Substitutions in a nanobody against a Desulfobaculum response regulator

The target is a response regulator receiver domain-containing protein from Desulfobaculum.

Target sequence: MSQEFPVVLIVDDEPLIRETLADFMEDSGYEVLTAESGEDGLEILKRGHVDYATVDMRLPGMDGNAFIIQALKINPQLRLCIFTGSTDYVLPAELSELGLGDDHVLTKPLMSLDVLLERFEKLYGAQA

Starting nanobody, numbered sequentially along the chain: QVQLVESGGRLVQTGGSLRLSCAASGDTDSIYALGWFRQAPGKEREFVAAIGVIRGRTYYADSVAGRFTISRDNAKNTVALQMNSLKPEDTAIYYCAAVAEDEGGLLLKYWGQGTQVTVSS

Predicted structure:
Amino acid sequence: MSQEFPVVLIVDDEPLIRETLADFMEDSGYEVLTAESGEDGLEILKRGHVDYATVDMRLPGMDGNAFIIQALKINPQLRLCIFTGSTDYVLPAELSELGLGDDHVLTKPLMSLDVLLERFEKLYGAQA
Amino acid sequence: QVQLVESGGRLVQTGGSLRLSCAASGDTDSIYALGWFRQAPGKEREFVAAIGVIRGRTYYADSVAGRFTISRDNAKNTVALQMNSLKPEDTAIYYCAAVAEDEGGLLLKYWGQGTQVTVSS
Repeated sequence: MSQEFPVVLIVDDEPLIRETLADFMEDSGYEVLTAESGEDGLEILKRGHVDYATVDMRLPGMDGNAFIIQALKINPQLRLCIFTGSTDYVLPAELSELGLGDDHVLTKPLMSLDVLLERFEKLYGAQA
Repeated sequence: QVQLVESGGRLVQTGGSLRLSCAASGDTDSIYALGWFRQAPGKEREFVAAIGVIRGRTYYADSVAGRFTISRDNAKNTVALQMNSLKPEDTAIYYCAAVAEDEGGLLLKYWGQGTQVTVSS
């Protein structure tokens, strides 16, 4: 089998955070795609294969929950982590019915970036 | 903790060039990215440019793409913003920013005090 890098989509409207994540994930062996809105993220998902996504819940326009619901309709195998700045965030029933749980949620400000890699491994196992 | 100190802001004429510098000190090994933001009078702070520390990825706001260049000197813990073809719309206080881990491992944003750039007609 040929070696292929897993593809991660980073959806975040904060440019410095988005580029921090992109730089880190690329160094961690991912091919990185970035979007600054949910709408741009959905366009990326429609056009090509994406293995993982990190989704900031505060996005301009489309809210993060709506983005996730539509993203999983496009690719039901998409592996997700959710970022939220709210300690009171409650995962909506719609997302729970799609297979997401509280362990898919990371609260901002983010812990070490290694936490993201560890969470993907815990939730979805080692990269293919 | 990370401290950021900007320098180089001044008055320049339209069409001119200016180079801003930002010196980082403190826990600089914990920095993941550096960047520039700006705030014009009466406006909200807006993103200008960023550079990642690990792989050197760069990203620019559309309004400055092709005119501004962000660069980093790893040995001196400095980031620079080369600004060419300056326009009156570029008049603002320019802030250096960093994303870094604090002592507890928490990923935080740090800000400099700002340096004034004024572009005259």

All structures and binding changes described here were predicted by computer, not observed.

The first step changed the starting design, our initial reference, by Y to R at position 32, G to F at 35, V to N at 53 and R to V at 57. Y32 had touched target T20 and L113, G35 and V53 had made little contact, and R57 had formed salt bridges with target E19 and E26. The predicted result was a large setback. No reliable complex emerged, and blame could not be assigned to one substitution.

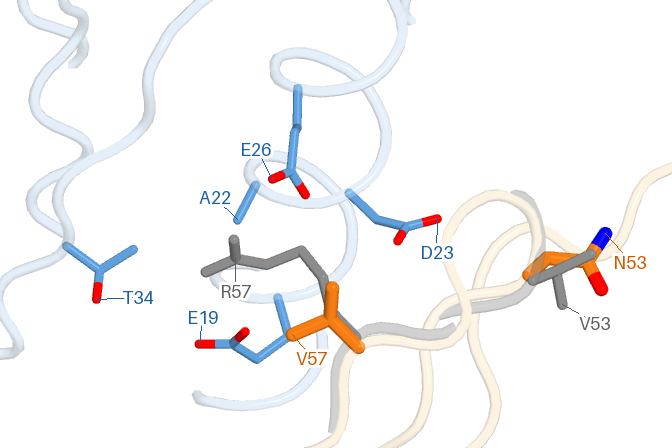
R57V and V53N are overlaid on the earlier pose near target E19, D23 and E26, with old side chains gray, new ones orange and target residues blue. The close-ups each come from a single predicted structure, whose polar contacts are dashed; the text follows the consensus of the predictions, so the two can differ.

Next came R to V at position 55 in CDR2, where arginine had formed salt bridges with target E26 and D27. This was predicted to benefit binding, and V55 was carried into the reference. Valine gave up both bridges but still lay against target D23, E26 and D27 and kept the backbone hydrogen bond to D23, while binder R57 gained contact with target V32. Perhaps the bridges had barely repaid the cost of desolvating and immobilizing a long side chain.

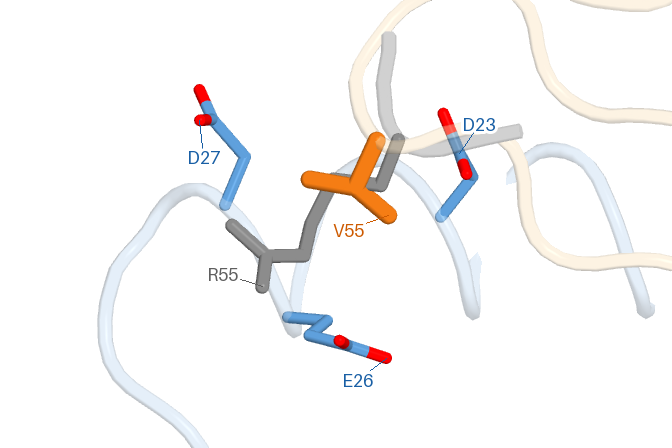
R55V is shown beside target D23, E26 and D27.

Step three combined G to L at position 52, A to L at 97, E to S at 101 and G to L at 105. The old residues had only grazed the target: G52 at D23, A97 at L16, and the other two around M111. Against the reference, this variant was a far weaker predicted binder. Its placement was uncertain, possibly because three leucines demanded more room than the small residues had occupied.

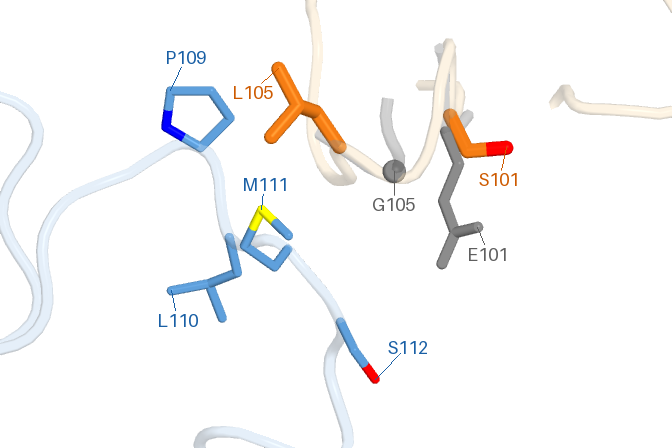
G105L and E101S are shown near target P109, L110, M111 and S112.

Step four made G to V at position 35, G to H at 52, G to K at 56 and V to L at 99. G35 and G52 had made slight contact, the G56 backbone had hydrogen-bonded to target D23, and V99 had rested on target L16, I17 and T20. The prediction was a severe setback, with no dependable binding orientation. Replacing three glycines may have caused crowding or backbone strain.

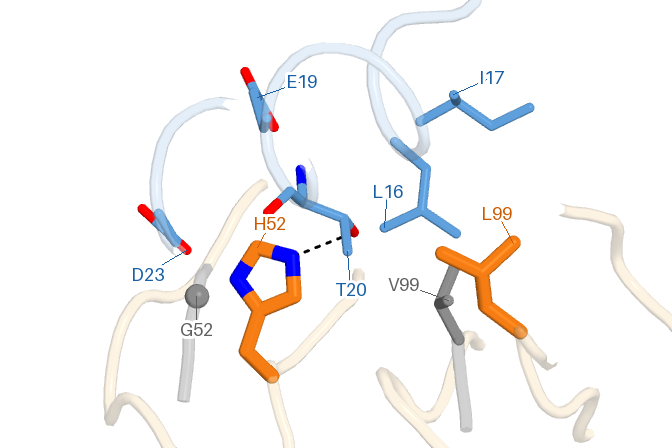
V99L and G52H are shown with target L16, I17, T20 and D23.

Step five introduced L to I at position 34, V to N at 53, V to T at 99 and G to D at 105. Of the old residues only V99 had made substantial contact, with target L16, I17 and T20. The set was predicted to be detrimental. Yet N53 gained a backbone hydrogen bond to target D23, T99 hydrogen-bonded to target T20, and D105 reached target K108, although binder Y59 lost target R18. Polar groups must shed water to bind, so the added bonds may not have paid their way.

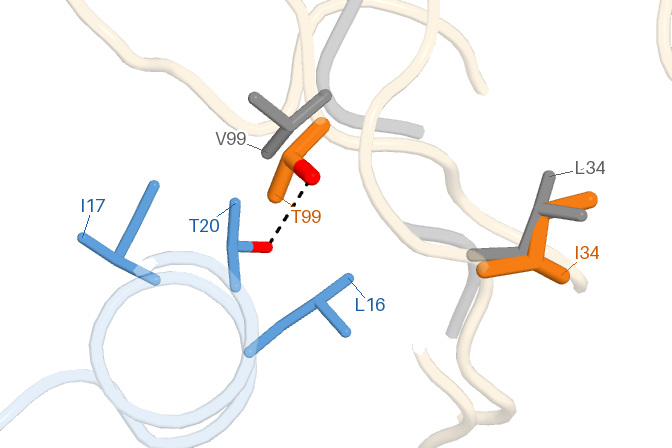
V99T and L34I are shown beside target L16, I17 and T20.

Step six was G to K at position 35 in CDR1, where glycine had brushed target L16. The variant was a much weaker predicted binder and could not be placed with confidence. Here one substitution sufficed. Together with the earlier phenylalanine and valine variants, this suggested that the position had little room for a side chain.

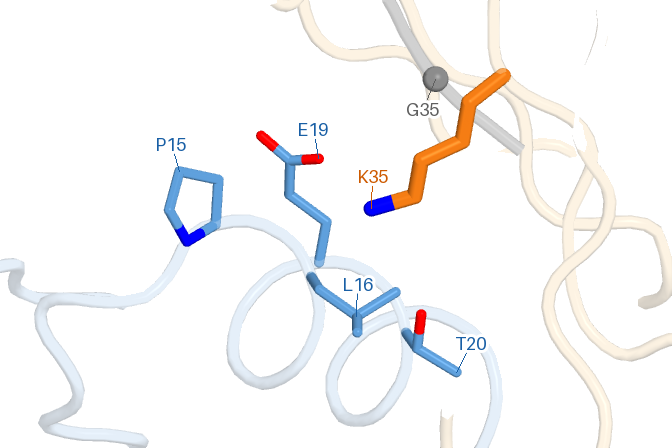
G35K is shown near target P15, L16, E19 and T20.

Step seven was R to Y at position 57 in CDR2. Arginine had bridged to target E19 and E26 and touched target A22, D23 and V32. The computed outcome was a large setback. Tyrosine lay against target E19, A22 and D23 and kept the backbone bond to D23, but both salt bridges vanished, and binder Y59 lost contact with target R18 and E19. A neutral ring probably could not replace a positive charge between two glutamates.

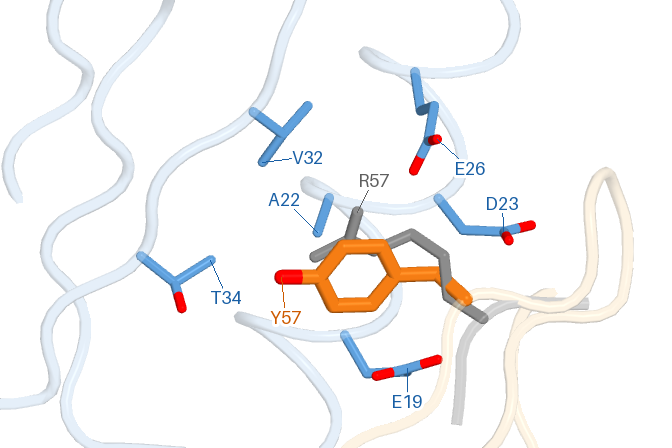
R57Y is shown among target E19, A22, D23 and E26.

Step eight was G to S at position 104 in CDR3, which had just skimmed target M111. This was predicted to be about neutral, and glycine was retained. Serine made no lasting contact, so it probably had little to offer or disturb.

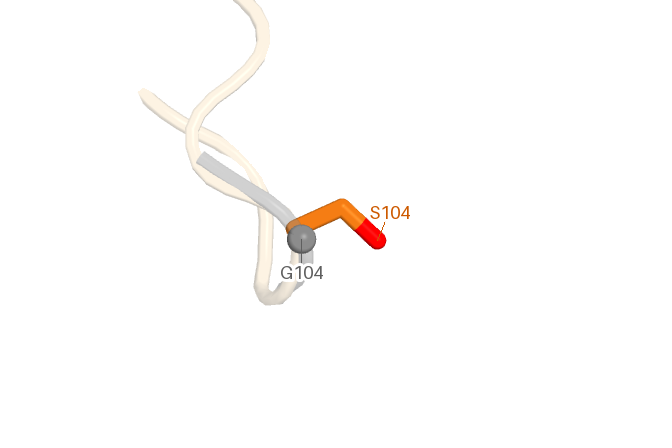
G104S is shown with no target residue near enough to draw.

Step nine tested Y to R at position 32 alone, replacing a CDR1 ring that had touched target T20 and L113. The variant was a roughly equivalent predicted binder, and tyrosine stayed. Arginine lost T20 but kept L113, plausibly through the hydrocarbon part of its side chain.

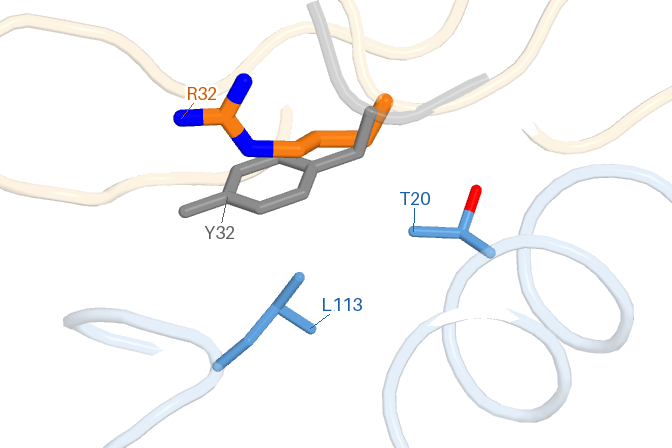
Y32R is shown beside target T20 and L113.

Step ten combined I to K at position 54, V to N at 55, R to M at 57 and V to F at 99. I54 and V55 had gripped the target around D23 and D27, R57 had supplied its salt bridges, and V99 had touched target L16, I17 and T20. The forecast was a major setback, without a credible complex. Losing the charge at 57 was a likely contributor, though it was not isolated here.

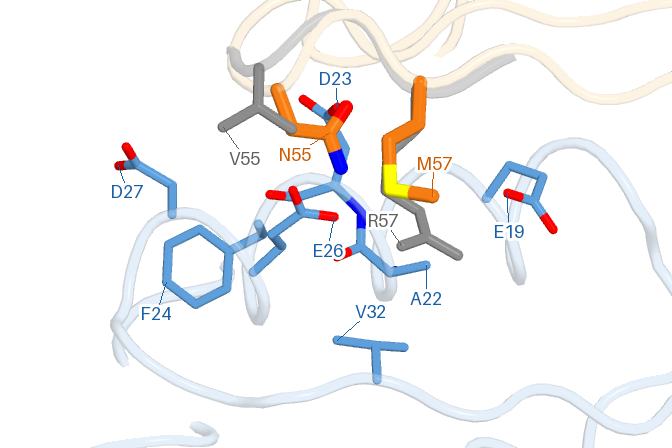
R57M and V55N are overlaid on the earlier pose near target E19, D23, E26 and D27.

Step eleven made A to P at position 33, A to L at 50, G to Y at 105 and L to A at 108. A33 had touched target T20 and A50 target E19, while the other two had skirted the target's P109 to S112 loop. The set was predicted to be strongly detrimental. No trustworthy arrangement was found; proline's rigidity or the added bulk could have been responsible.

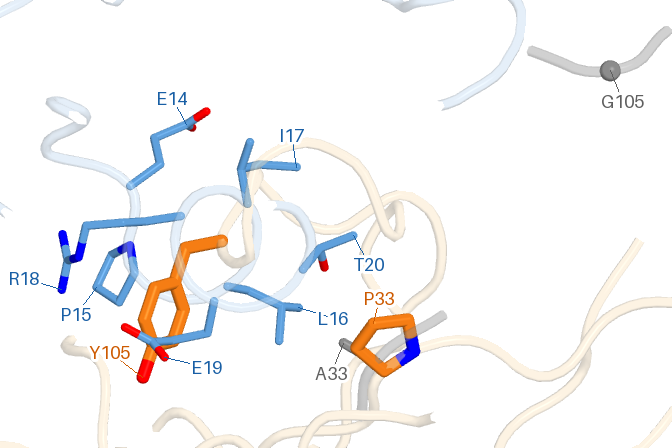
G105Y and A33P are overlaid on the earlier pose, with target residues E14 through T20 drawn.

Step twelve introduced L to F at position 34, G to S at 56, A to P at 98 and L to R at 108. G56 had bonded through its backbone to target D23, and the others had made only glancing contact. This variant was a far weaker predicted binder. The nanobody shifted, S56, P98 and R108 held no stable contact, and binder V99 lost target I17. An altered loop shape was one possible cause.

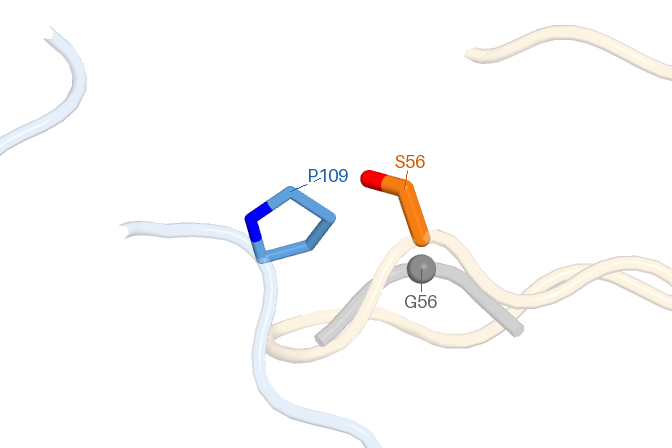
G56S is shown with target P109, the old binder overlaid on the new pose.

Step thirteen made A to G at position 33, D to N at 102, E to P at 103 and L to P at 106. A33 had touched target T20, L106 had rested on target P109 and M111, and the two acidic residues had no persistent partners. The prediction was an improvement, and all four entered the reference. P106 kept leucine's contacts, G33 only grazed the target, and N102 and P103 stayed clear. The contacts did not explain the gain, but prolines may have stiffened CDR3, and removing two negative charges may have eased repulsion from this acidic target.

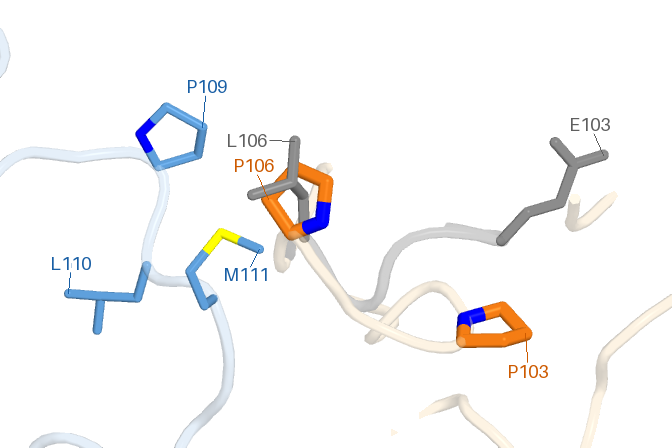
L106P and E103P are shown with target P109, L110 and M111.

Step fourteen combined I to M at position 54, V to P at 55, G to N at 105 and P to R at 106. I54 had touched target F24 and D27, the V55 backbone had bonded to target D23, G105 had brushed target M111, and P106 had touched both P109 and M111. The set was predicted to harm binding greatly. M54 lost F24, R106 lost M111, and P55 lost the bond to D23. Proline has no backbone NH to donate, which may account for part of the decline.

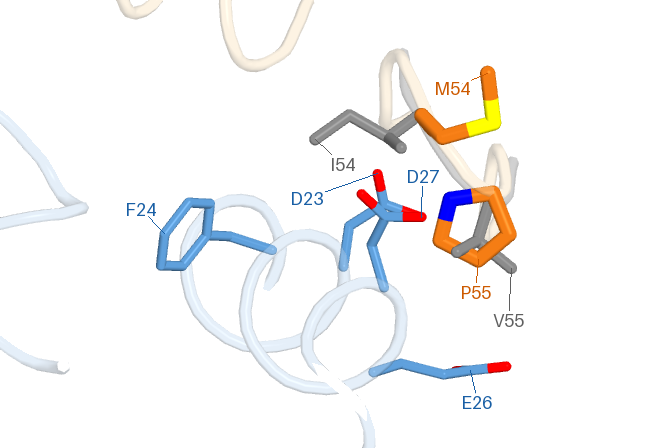
V55P and I54M are shown beside target D23, F24, E26 and D27.

Step fifteen made L to Y at position 34, I to N at 54, V to L at 99 and L to T at 108. L34 and L108 had been marginal, I54 had touched target F24 and D27, and V99 target L16, I17 and T20. The variant was a stronger predicted binder and became the reference. N54 kept the backbone bond to target D23 but left F24, and L99 kept I17 and T20, while Y34 and T108 offered little contact. Binder Y32 gained target T20 and F24, and binder L107 gained target L110, though some other CDR3 contacts lapsed. This resettling may have helped, but no single substitution could be credited.

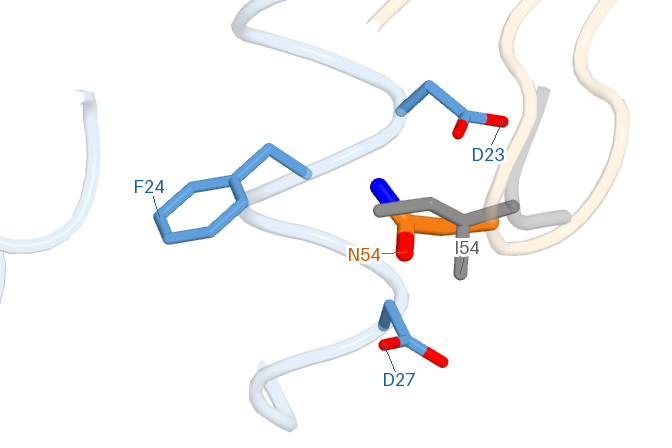
I54N is shown beside target D23, F24 and D27.

Step sixteen introduced G to Y at position 52, G to D at 56, E to A at 101 and G to M at 104. G52 had grazed target D23, G56 had hydrogen-bonded to it, and the other two had skimmed target M111. The computed result was a large setback, with the complex left uncertain. Tyrosine may have crowded CDR2, and aspartate would have brought negative charge toward an acidic helix.

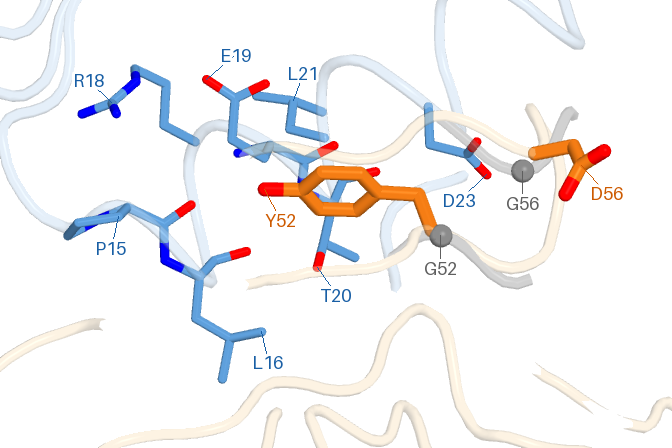
G52Y and G56D are overlaid on the earlier pose near target E19, T20 and D23.

Step seventeen was R to W at position 57, where arginine still bridged to target E19 and E26. This was predicted to be highly detrimental. Tryptophan touched target E19 and D23 but lost both bridges and the backbone bond to D23, and binder V53 lost its own bond to D23. As with tyrosine, aromatic surface apparently could not stand in for charge.

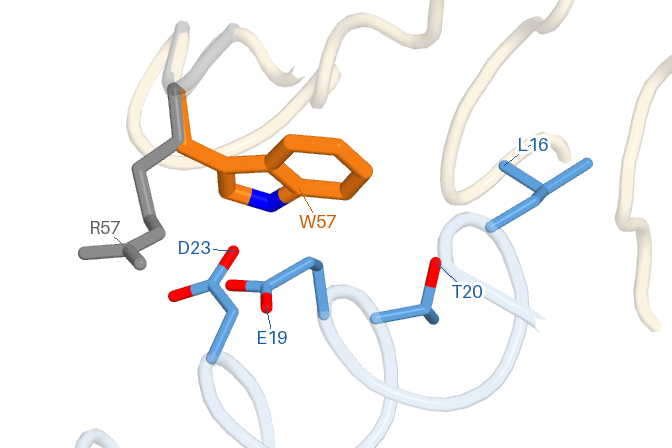
R57W is shown near target L16, E19, T20 and D23, the old binder overlaid on the new pose.

The best design was therefore the one from step fifteen, carrying the substitutions of steps two, thirteen and fifteen. It had a confidently modelled interface and was predicted to bind far better than the start.

Final sequence: QVQLVESGGRLVQTGGSLRLSCAASGDTDSIYGYGWFRQAPGKEREFVAAIGVNVGRTYYADSVAGRFTISRDNAKNTVALQMNSLKPEDTAIYYCAALAENPGGPLTKYWGQGTQVTVSS

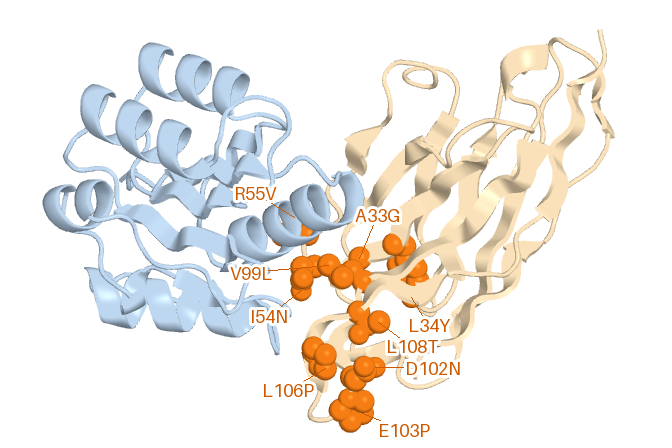
The final complex is shown with the target pale blue, the binder pale orange and the changed side chains as orange spheres.

For this target, the predictions favored a CDR2 backbone that hydrogen-bonded to target D23 from positions 53 through 57, with arginine at 57 pairing with target E19 and E26. At 55, valine did better than a second arginine. Nonpolar contact came from binder F37 on target L16, F47 on target P15, L99 on target I17 and T20, and Y32 on target T20, F24 and L113, although 32 tolerated arginine. In CDR3, P106 met target P109, L107 paired backbones with target L110, and K109 bridged to target E14. Several of these binder residues, including F37, F47, L107 and K109, were never varied.

The predictions argued most directly against aromatic rings at binder position 57 and lysine at 35. They also favored keeping glycine at 35, 52, 56 and 105 and avoiding proline at 55, though that evidence came mostly from combined substitutions.